Student: A tryptophan on one of its helices marks this site on a bacterial DUF5615 domain-containing protein. The binder is an antibody Fv.

Target: MKFKLDEHLPVELLGELWARGQDADTVADEGMAGAPDAAILPRARDDGRILITMDKGIGDVREYPPELFGGIVLVRPPTSGRKAVQEFLRPRWDALIAHAQPGKLVVVTERGLRVR

Starting binder: VH: EVQLQESGPSLVKPSQTLSLTCSVTGDSVTSKLWSWIRKFPGNKLEYMGYINVLGSTYYHPSLKSRISITRDTSKNQYYLQLNSVTTEDTATYYCARGRVPYWGQGTSVTVSS VL: DIVLTQSPATLSVTPGDSVSLSCRASQSVYSSLHWYQQKSHESPRLLIKYASYRASGIPSRFSGSGSGTDFTLSINSVETEDFGMYFCQQSEDTWLTFGGGTKLEIK

Predicted structure:
């Protein structure tokens, strides 16, 4: 599966995805820090990549219908510190990867994973 | 098989404008971030500026008044202009793709009377 | 700008020796630290990305470690083709910066 990390996600997540056989890059490495959602989502789709983000606005299906984009994974950890995000995702990668797909919204919280 | 090839003059007189071209094959100038990096005598490297995937340009503050980066999507090229050069601009200039750079071959530029 | 300080400036070794090269950042770059090799008359070649991940085609004798401000490039059993310049680069800040380099030379 191919993923693109939002600029606010720790770059250490790239290594965790690579270790699980996934292809991953980051918006931060494309010089698009601060770019609007309207630019990031089409870019991820055109790259054939599922966007992983913590931005709840991107999870609004009325504004950003997942079926018009390459797929979205919204991660909502209970705390958002750099290490806390890594620790939150480490046990959840397998489920996240298994359910992420083009045209779908996946929401990952401490309570579980939902596909919308 | 991505190839980045710099071209331009090897000798420029002080106060003139240095103009360099990066020719890109195997990738698109609109699909990646593209930058210019130079290596001074003594091996110091300096990141000069970049053009991002959206076409926005960003220049290091130390060069902002003198530098311009542009691109031509039809030729798959991007360019450096550095105005009002001095002998301190003598360096090897590299074009580079991305923020973990894939480097071009480099071109040596001497600024001398 | 984030300053990257490499040490030692020169490292003289015999082929077969194992060596470590240091890069220290003036502030945390987290894991956004990369290592390059540059031989005379060649372009820089990416060795290690994101502190510890070998680039495609890089021999397993090269490895990287560290996070935050202190990083190490290790070469196990140096080969004759390994002599040249090594430098680190950070991508955490908008403005990429580079270490001053370590020259690996034959003893």
């Amino acid at each position: 599966m191919k993923f693109k990390l939002d600029e606010h996600l720790p770059v250490e997540l790239l290594g965790e995805l690579w270790a699980r056989g996934q292809d991953a890059d980051t918006v931060a490495d494309e010089g698009m820090a601060g770019a609007p959602d309207a630019a990031i989502l089409p870019r991820a789709r055109d790259d054939g990549r599922i966007l992983i983000t913590m931005d709840k606005g991107i999870g609004d299906v009325r504004e950003y219908p997942p079926e018009l984009f390459g797929g979205i994974v919204l991660v909502r950890p209970p705390t958002s510190g750099r290490k806390a995000v890594q620790e939150f995702l480490r046990p959840r990668w397998d489920a996240l990867i298994a359910h992420a797909q083009p045209g779908k919204l996946v929401v990952v919280t401490e309570r579980g994973l939902r596909v919308r | 098989e991505v190839q980045l090839q710099e071209s331009g003059p090897s000798l420029v007189k002080p106060s003139q404008t240095l103009s360099l071209t990066c020719s890109v094959t195997g990738d698109s100038v609109t699909s990646k971030l593209w930058s210019w990096i130079r290596k001074f005598p003594g091996n110091k490297l300096e990141y000069m500026g970049y053009i991002n995937v959206l076409g926005s340009t960003y220049y290091h503050p130390s060069l902002k008044s003198r530098i311009s980066i542009t691109r031509d999507t039809s030729k798959n090229q991007y360019y450096l202009q550095l105005n009002s050069v001095t002998t301190e601009d003598t360096a090897t200039y590299y074009c580079a793709r991305g923020r973990v750079p894939y480097w071009g071959q480099g071109t040596s530029v001497t600024v001398s009377s | 700008d984030i300053v990257l300080t490499q040490s030692p400036a020169t490292l003289s070794v015999t082929p077969g020796d194992s060596v470590s090269l240091s890069c220290r950042a003036s502030q945390s770059v987290y894991s956004s630290l990369h290592w390059y090799q540059q031989k005379s008359h060649e372009s820089p070649r990416l060795l290690i990305k994101y502190a510890s991940y070998r680039a495609s085609g890089i021999p397993s004798r090269f490895s990287g470690s560290g996070s935050g401000t202190d990083f190490t490039l290790s070469i196990n059993s140096v080969e004759t083709e390994d002599f040249g310049m090594y430098f680190c680069q950070q991508s955490e800040d908008t403005w990429l910066t580079f270490g001053g380099g370590t020259k690996l030379e034959i003893k």

How do they meet?

Tutor: That tryptophan, W18, lies against the light chain, while the heavy chain covers A28 to M32 and R43. H: and L: mark binder residues, numbered sequentially along each chain; unprefixed residues are the target's. Every structure and outcome here is computed, not measured.

Student: What does H:V53E, in CDR-H2, do?

Tutor: Predicted binding is greatly reduced. The valine rests against M32 and R43, whereas the glutamate variant has no reliable placement. An acid may be unwelcome so near E30. The starting design remains the baseline.

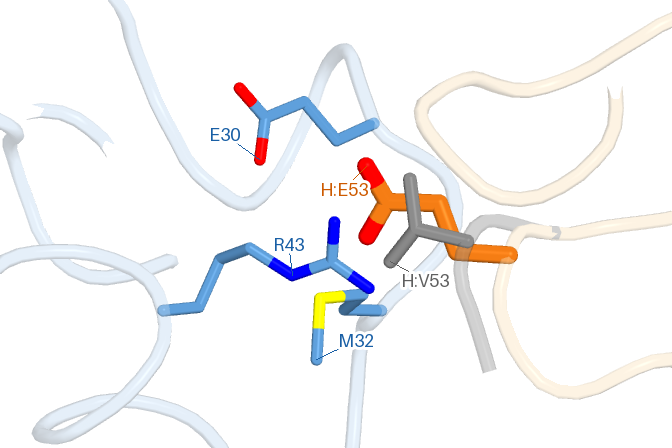
H:V53E beside E30, M32 and R43, with the old side chain gray, the new one orange and target residues blue. The close-ups each come from a single predicted structure, whose polar contacts are dashed; the discussion ignores those that don't recur across predictions.

Student: And H:L54I with L:S31Q?

Tutor: They reduce predicted binding and are dropped. H:L54 contacts M32, and L:S31, in CDR-L1, hydrogen-bonds to E12 through both backbone and side chain. The variant's position is uncertain, and either edit could be responsible.

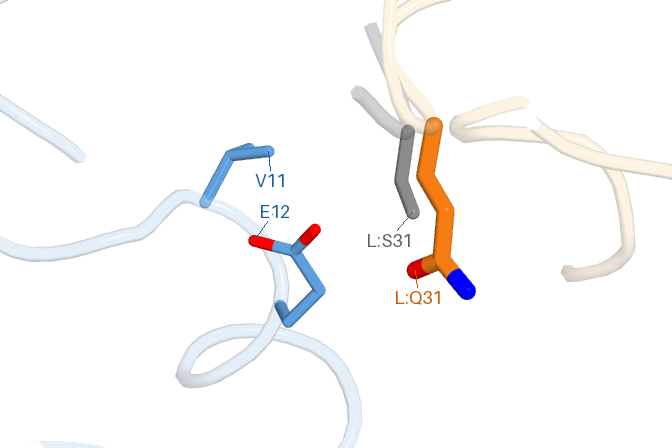
L:S31Q with V11 and E12.

Student: What about H:Y50L, in CDR-H2?

Tutor: Predicted binding is sharply reduced, with no dependable pose. The tyrosine only grazes G31, so its contacts don't explain the loss. The baseline stands.

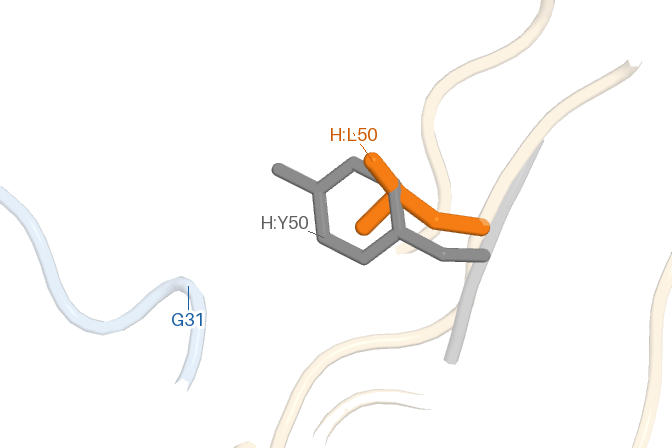
H:Y50L with G31.

Student: How do H:S31N and H:R99Y fare together?

Tutor: Predicted binding is greatly reduced, so neither stays. H:S31 hydrogen-bonds to R43 through its backbone. H:R99, in CDR-H3, lies against D29 and hydrogen-bonds to the A28 backbone, a bond tyrosine may not reproduce. The new arrangement is unresolved, and the blame cannot be divided.

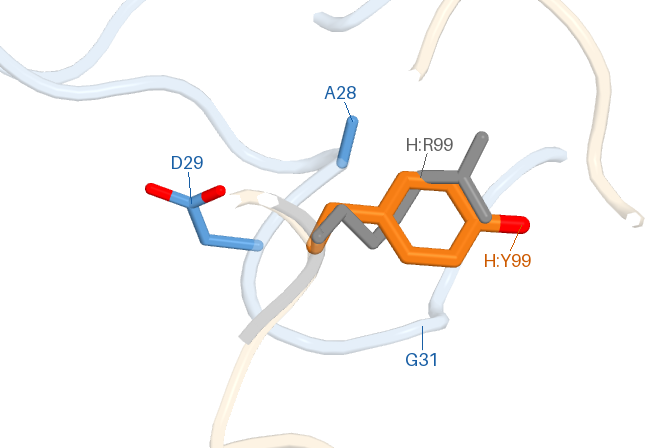
H:R99Y with A28, D29 and G31.

Student: Suppose H:V53R comes with L:Y53V.

Tutor: Predicted binding is improved, making this the baseline. The arginine keeps valine's contacts with M32 and R43, forms salt bridges with E30 and D47, and hydrogen-bonds to the E30 and R43 backbones. In CDR-L2, L:V53 retains tyrosine's contact with W18 but loses G15. Elsewhere, H:L54 reaches R43, while H:S31 and L:S31 lose their backbone hydrogen bonds. The salt bridges plausibly outweigh repulsion from nearby K4 and R43, though neither edit is tested alone.

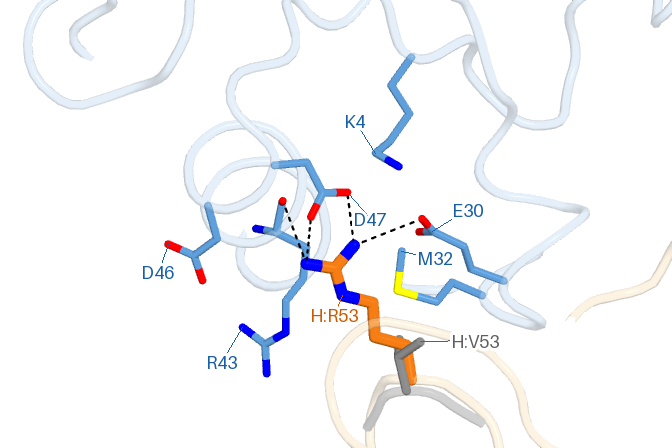
H:V53R among K4, E30, M32, R43, D46 and D47.

Student: What happens with H:L54F?

Tutor: Predicted binding is heavily reduced, and no convincing complex emerges. The leucine nestles against M32, A39 and R43, where a rigid ring may not fit. Leucine stays.

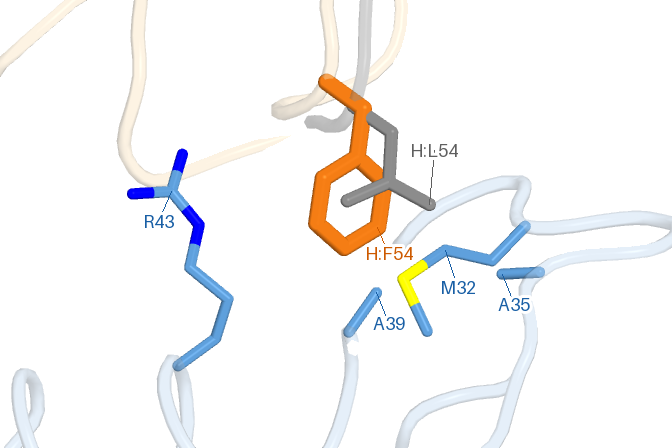
H:L54F with M32, A35, A39 and R43.

Student: And L:S31D?

Tutor: It reduces predicted binding. Serine hydrogen-bonds to E12; aspartate instead forms a salt bridge with K56, with the antibody in a different pose. Repulsion from E12 may encourage that move. The baseline is kept.

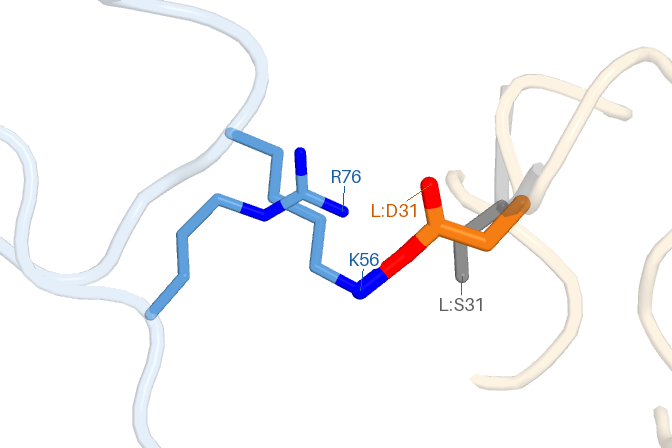
L:S31D with K56 and R76, the old binder laid onto the new pose.

Student: What comes of H:R53W plus L:S32T?

Tutor: Predicted binding is greatly reduced, and both are discarded. Tryptophan cannot make arginine's salt bridges to E30 and D47, while L:S32 merely brushes V11. That points toward the heavy-chain edit, but the pairing and an unreliable pose leave it open.

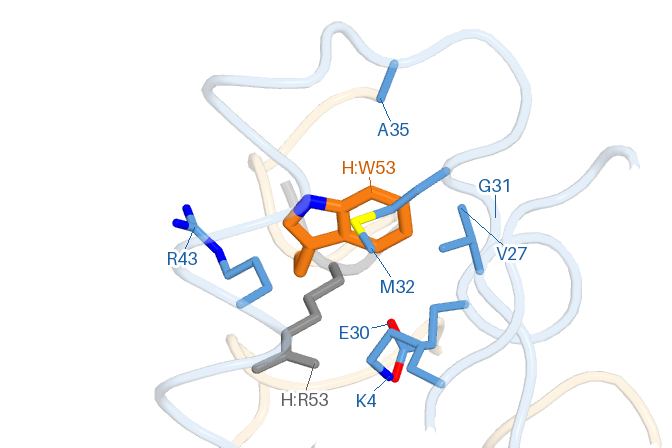
H:R53W near K4, E30, M32 and R43, the variant laid onto the earlier pose.

Student: How about H:N52K, in CDR-H2?

Tutor: Predicted binding is strongly reduced, so asparagine stays. It sits against G31 and hydrogen-bonds to that backbone. Glycine allows a close approach, for which lysine is probably too long, though the variant cannot be placed with confidence.

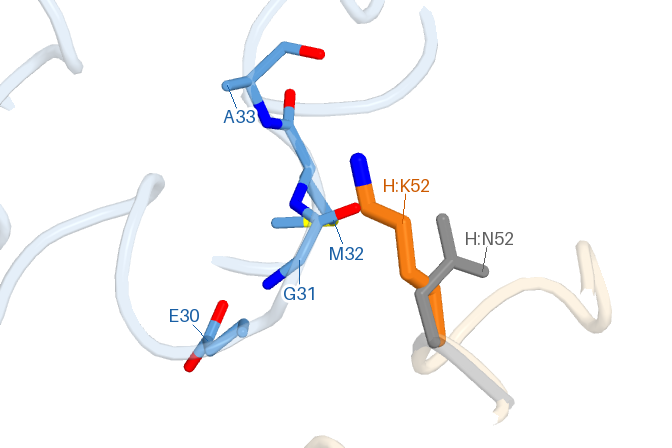
H:N52K with E30, G31 and M32, the variant laid onto the earlier pose.

Student: What do L:K49F and L:Y50N do together?

Tutor: They greatly reduce predicted binding and are dropped. Framework residue L:K49 leans on W18, and L:Y50, in CDR-L2, covers V11, L14 and W18 and hydrogen-bonds to D29. Small, polar asparagine likely covers that hydrophobic patch poorly, but the pose is unclear and the edits are not separated.

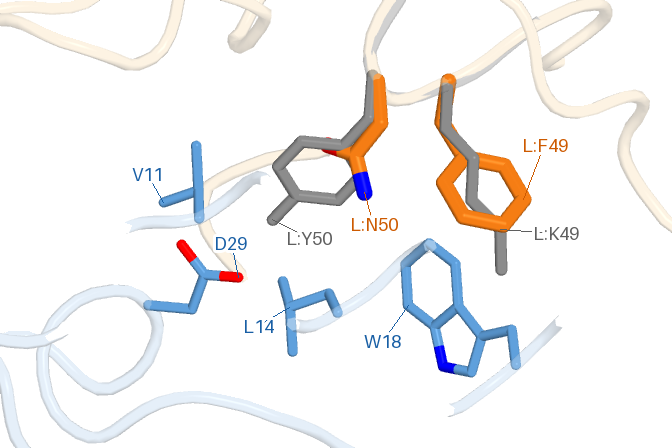
L:Y50N and L:K49F with V11, L14, W18 and D29, the variant laid onto the earlier pose.

Student: And H:L33Q with L:V53W?

Tutor: Predicted binding is improved, and the pair enters the baseline. In CDR-H1, glutamine trades leucine's contact with E30 for contact with G31 and a hydrogen bond to its backbone. Tryptophan spans G15, W18 and A19, where valine meets only W18. H:R53 loses its bond to the R43 backbone. Broader coverage of the helix may help, but either edit could supply the gain.

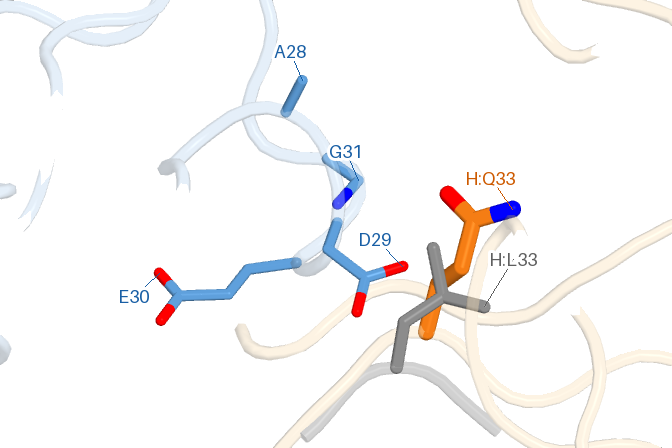
H:L33Q with A28, D29, E30 and G31.

Student: What does H:Q33A do?

Tutor: It improves predicted binding and is carried forward. Alanine gives up glutamine's hydrogen bond to G31 and touches E30. Meanwhile H:Y50 settles against G31, and H:R99 regains its bond to the A28 backbone. The smaller side chain seems to let its neighbors seat better, which can be worth more than a hydrogen bond.

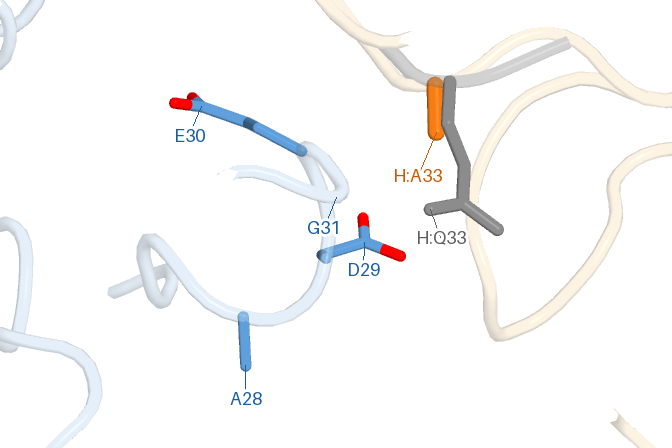
H:Q33A with A28, D29, E30 and G31.

Student: What about L:Y30H, in CDR-L1?

Tutor: Predicted binding is essentially unchanged. Histidine lies against R82 as tyrosine does, suggesting that either ring serves. The baseline keeps tyrosine.

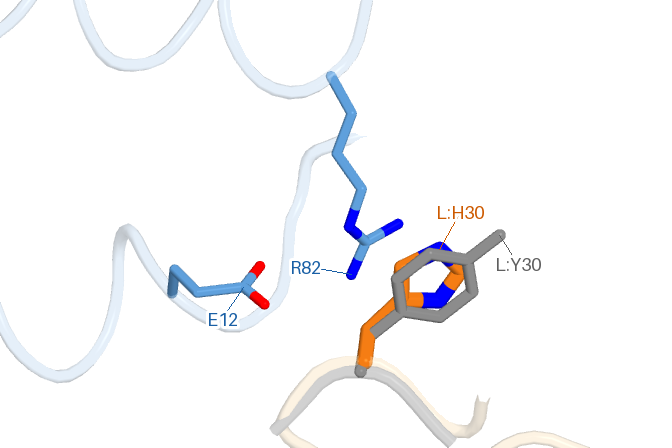
L:Y30H with E12 and R82.

Student: How do H:G98R and L:S31R fare?

Tutor: Predicted binding is sharply reduced, with no trustworthy pose, so both are dropped. H:G98, in CDR-H3, only skims D29, and L:S31 hydrogen-bonds to E12. Arginines might seem suited to those acids, but either could be too bulky. Serine's small, neutral side chain may be what suits E12, as the glutamine and aspartate variants also suggest.

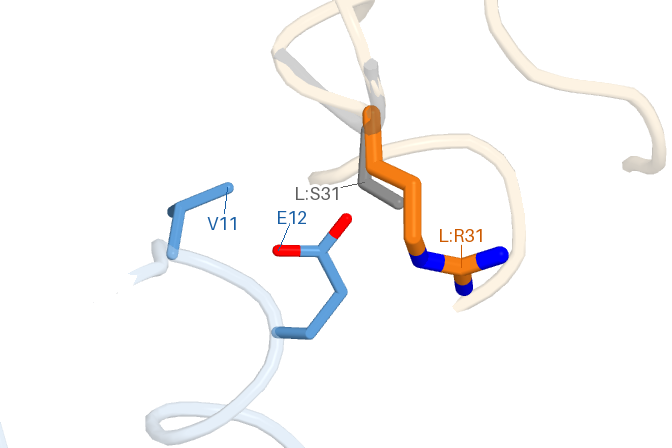
L:S31R with V11 and E12.

Student: Suppose H:R53K accompanies H:R99F.

Tutor: Predicted binding is greatly reduced; both arginines stay. Lysine keeps the charge but lacks the forked guanidinium tip of H:R53, which bridges E30 and D47. Phenylalanine's ring cannot replace the hydrogen bond from H:R99 to A28. With no firm pose, either or both may matter.

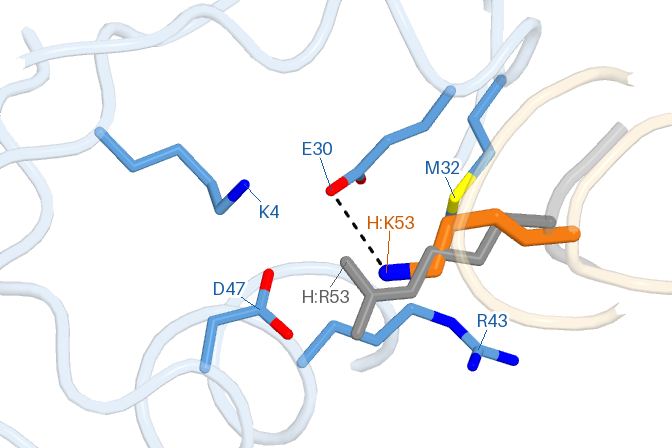
H:R53K with K4, E30, M32, R43 and D47.

Student: And H:R99N?

Tutor: Predicted binding is again greatly reduced, and the edit is dropped. Asparagine keeps the contact and backbone hydrogen bond with D29 but loses the bond to A28. New contacts from H:K32 and H:A33 to D29 do not compensate. Arginine's reach and charge probably matter, consistent with the tyrosine and phenylalanine variants.

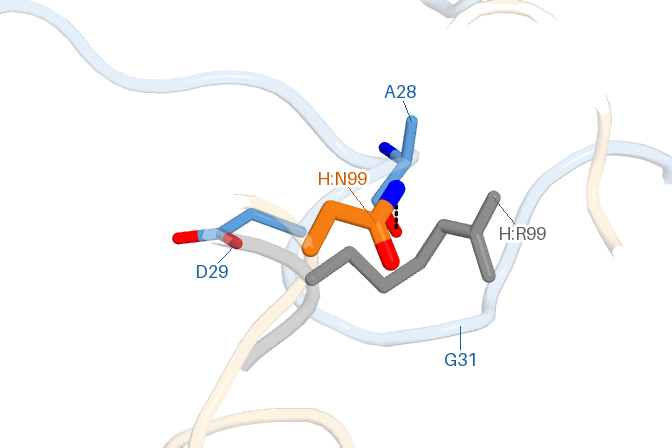
H:R99N with A28, D29 and G31.

Student: Which design is best overall?

Tutor: The one carrying H:L33A, H:V53R and L:Y53W. Its predicted binding is greatly improved over the start, and its interface is modelled with confidence.

Final binder: VH: EVQLQESGPSLVKPSQTLSLTCSVTGDSVTSKAWSWIRKFPGNKLEYMGYINRLGSTYYHPSLKSRISITRDTSKNQYYLQLNSVTTEDTATYYCARGRVPYWGQGTSVTVSS VL: DIVLTQSPATLSVTPGDSVSLSCRASQSVYSSLHWYQQKSHESPRLLIKYASWRASGIPSRFSGSGSGTDFTLSINSVETEDFGMYFCQQSEDTWLTFGGGTKLEIK

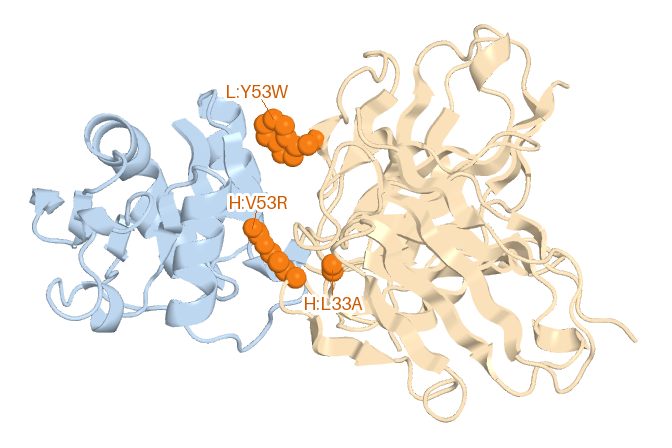
The final complex, with the target pale blue, the binder pale orange and side chains that differ from the start as orange spheres.

Student: So what does this target want from a binder?

Tutor: Around A28 to M32, the predictions favor arginine at H:53 to pair with E30 and D47, arginine at H:99 to reach the A28 backbone, and asparagine at H:52 against G31. They also favor leucine at H:54 on M32, tyrosine at H:50, and a small alanine at H:33.

On the helix bearing W18, they favor aromatic coverage from L:Y50 and L:W53, with L:K49 alongside, although those positions change only in paired edits. Serine at L:31 suits E12, and either tyrosine or histidine at L:30 suits R82.

They disfavor acids at H:53 and L:31, lysine at H:52, phenylalanine at H:54, and replacing H:R99. An opposite charge or an extra hydrogen bond appears useful only where the side chain also fits.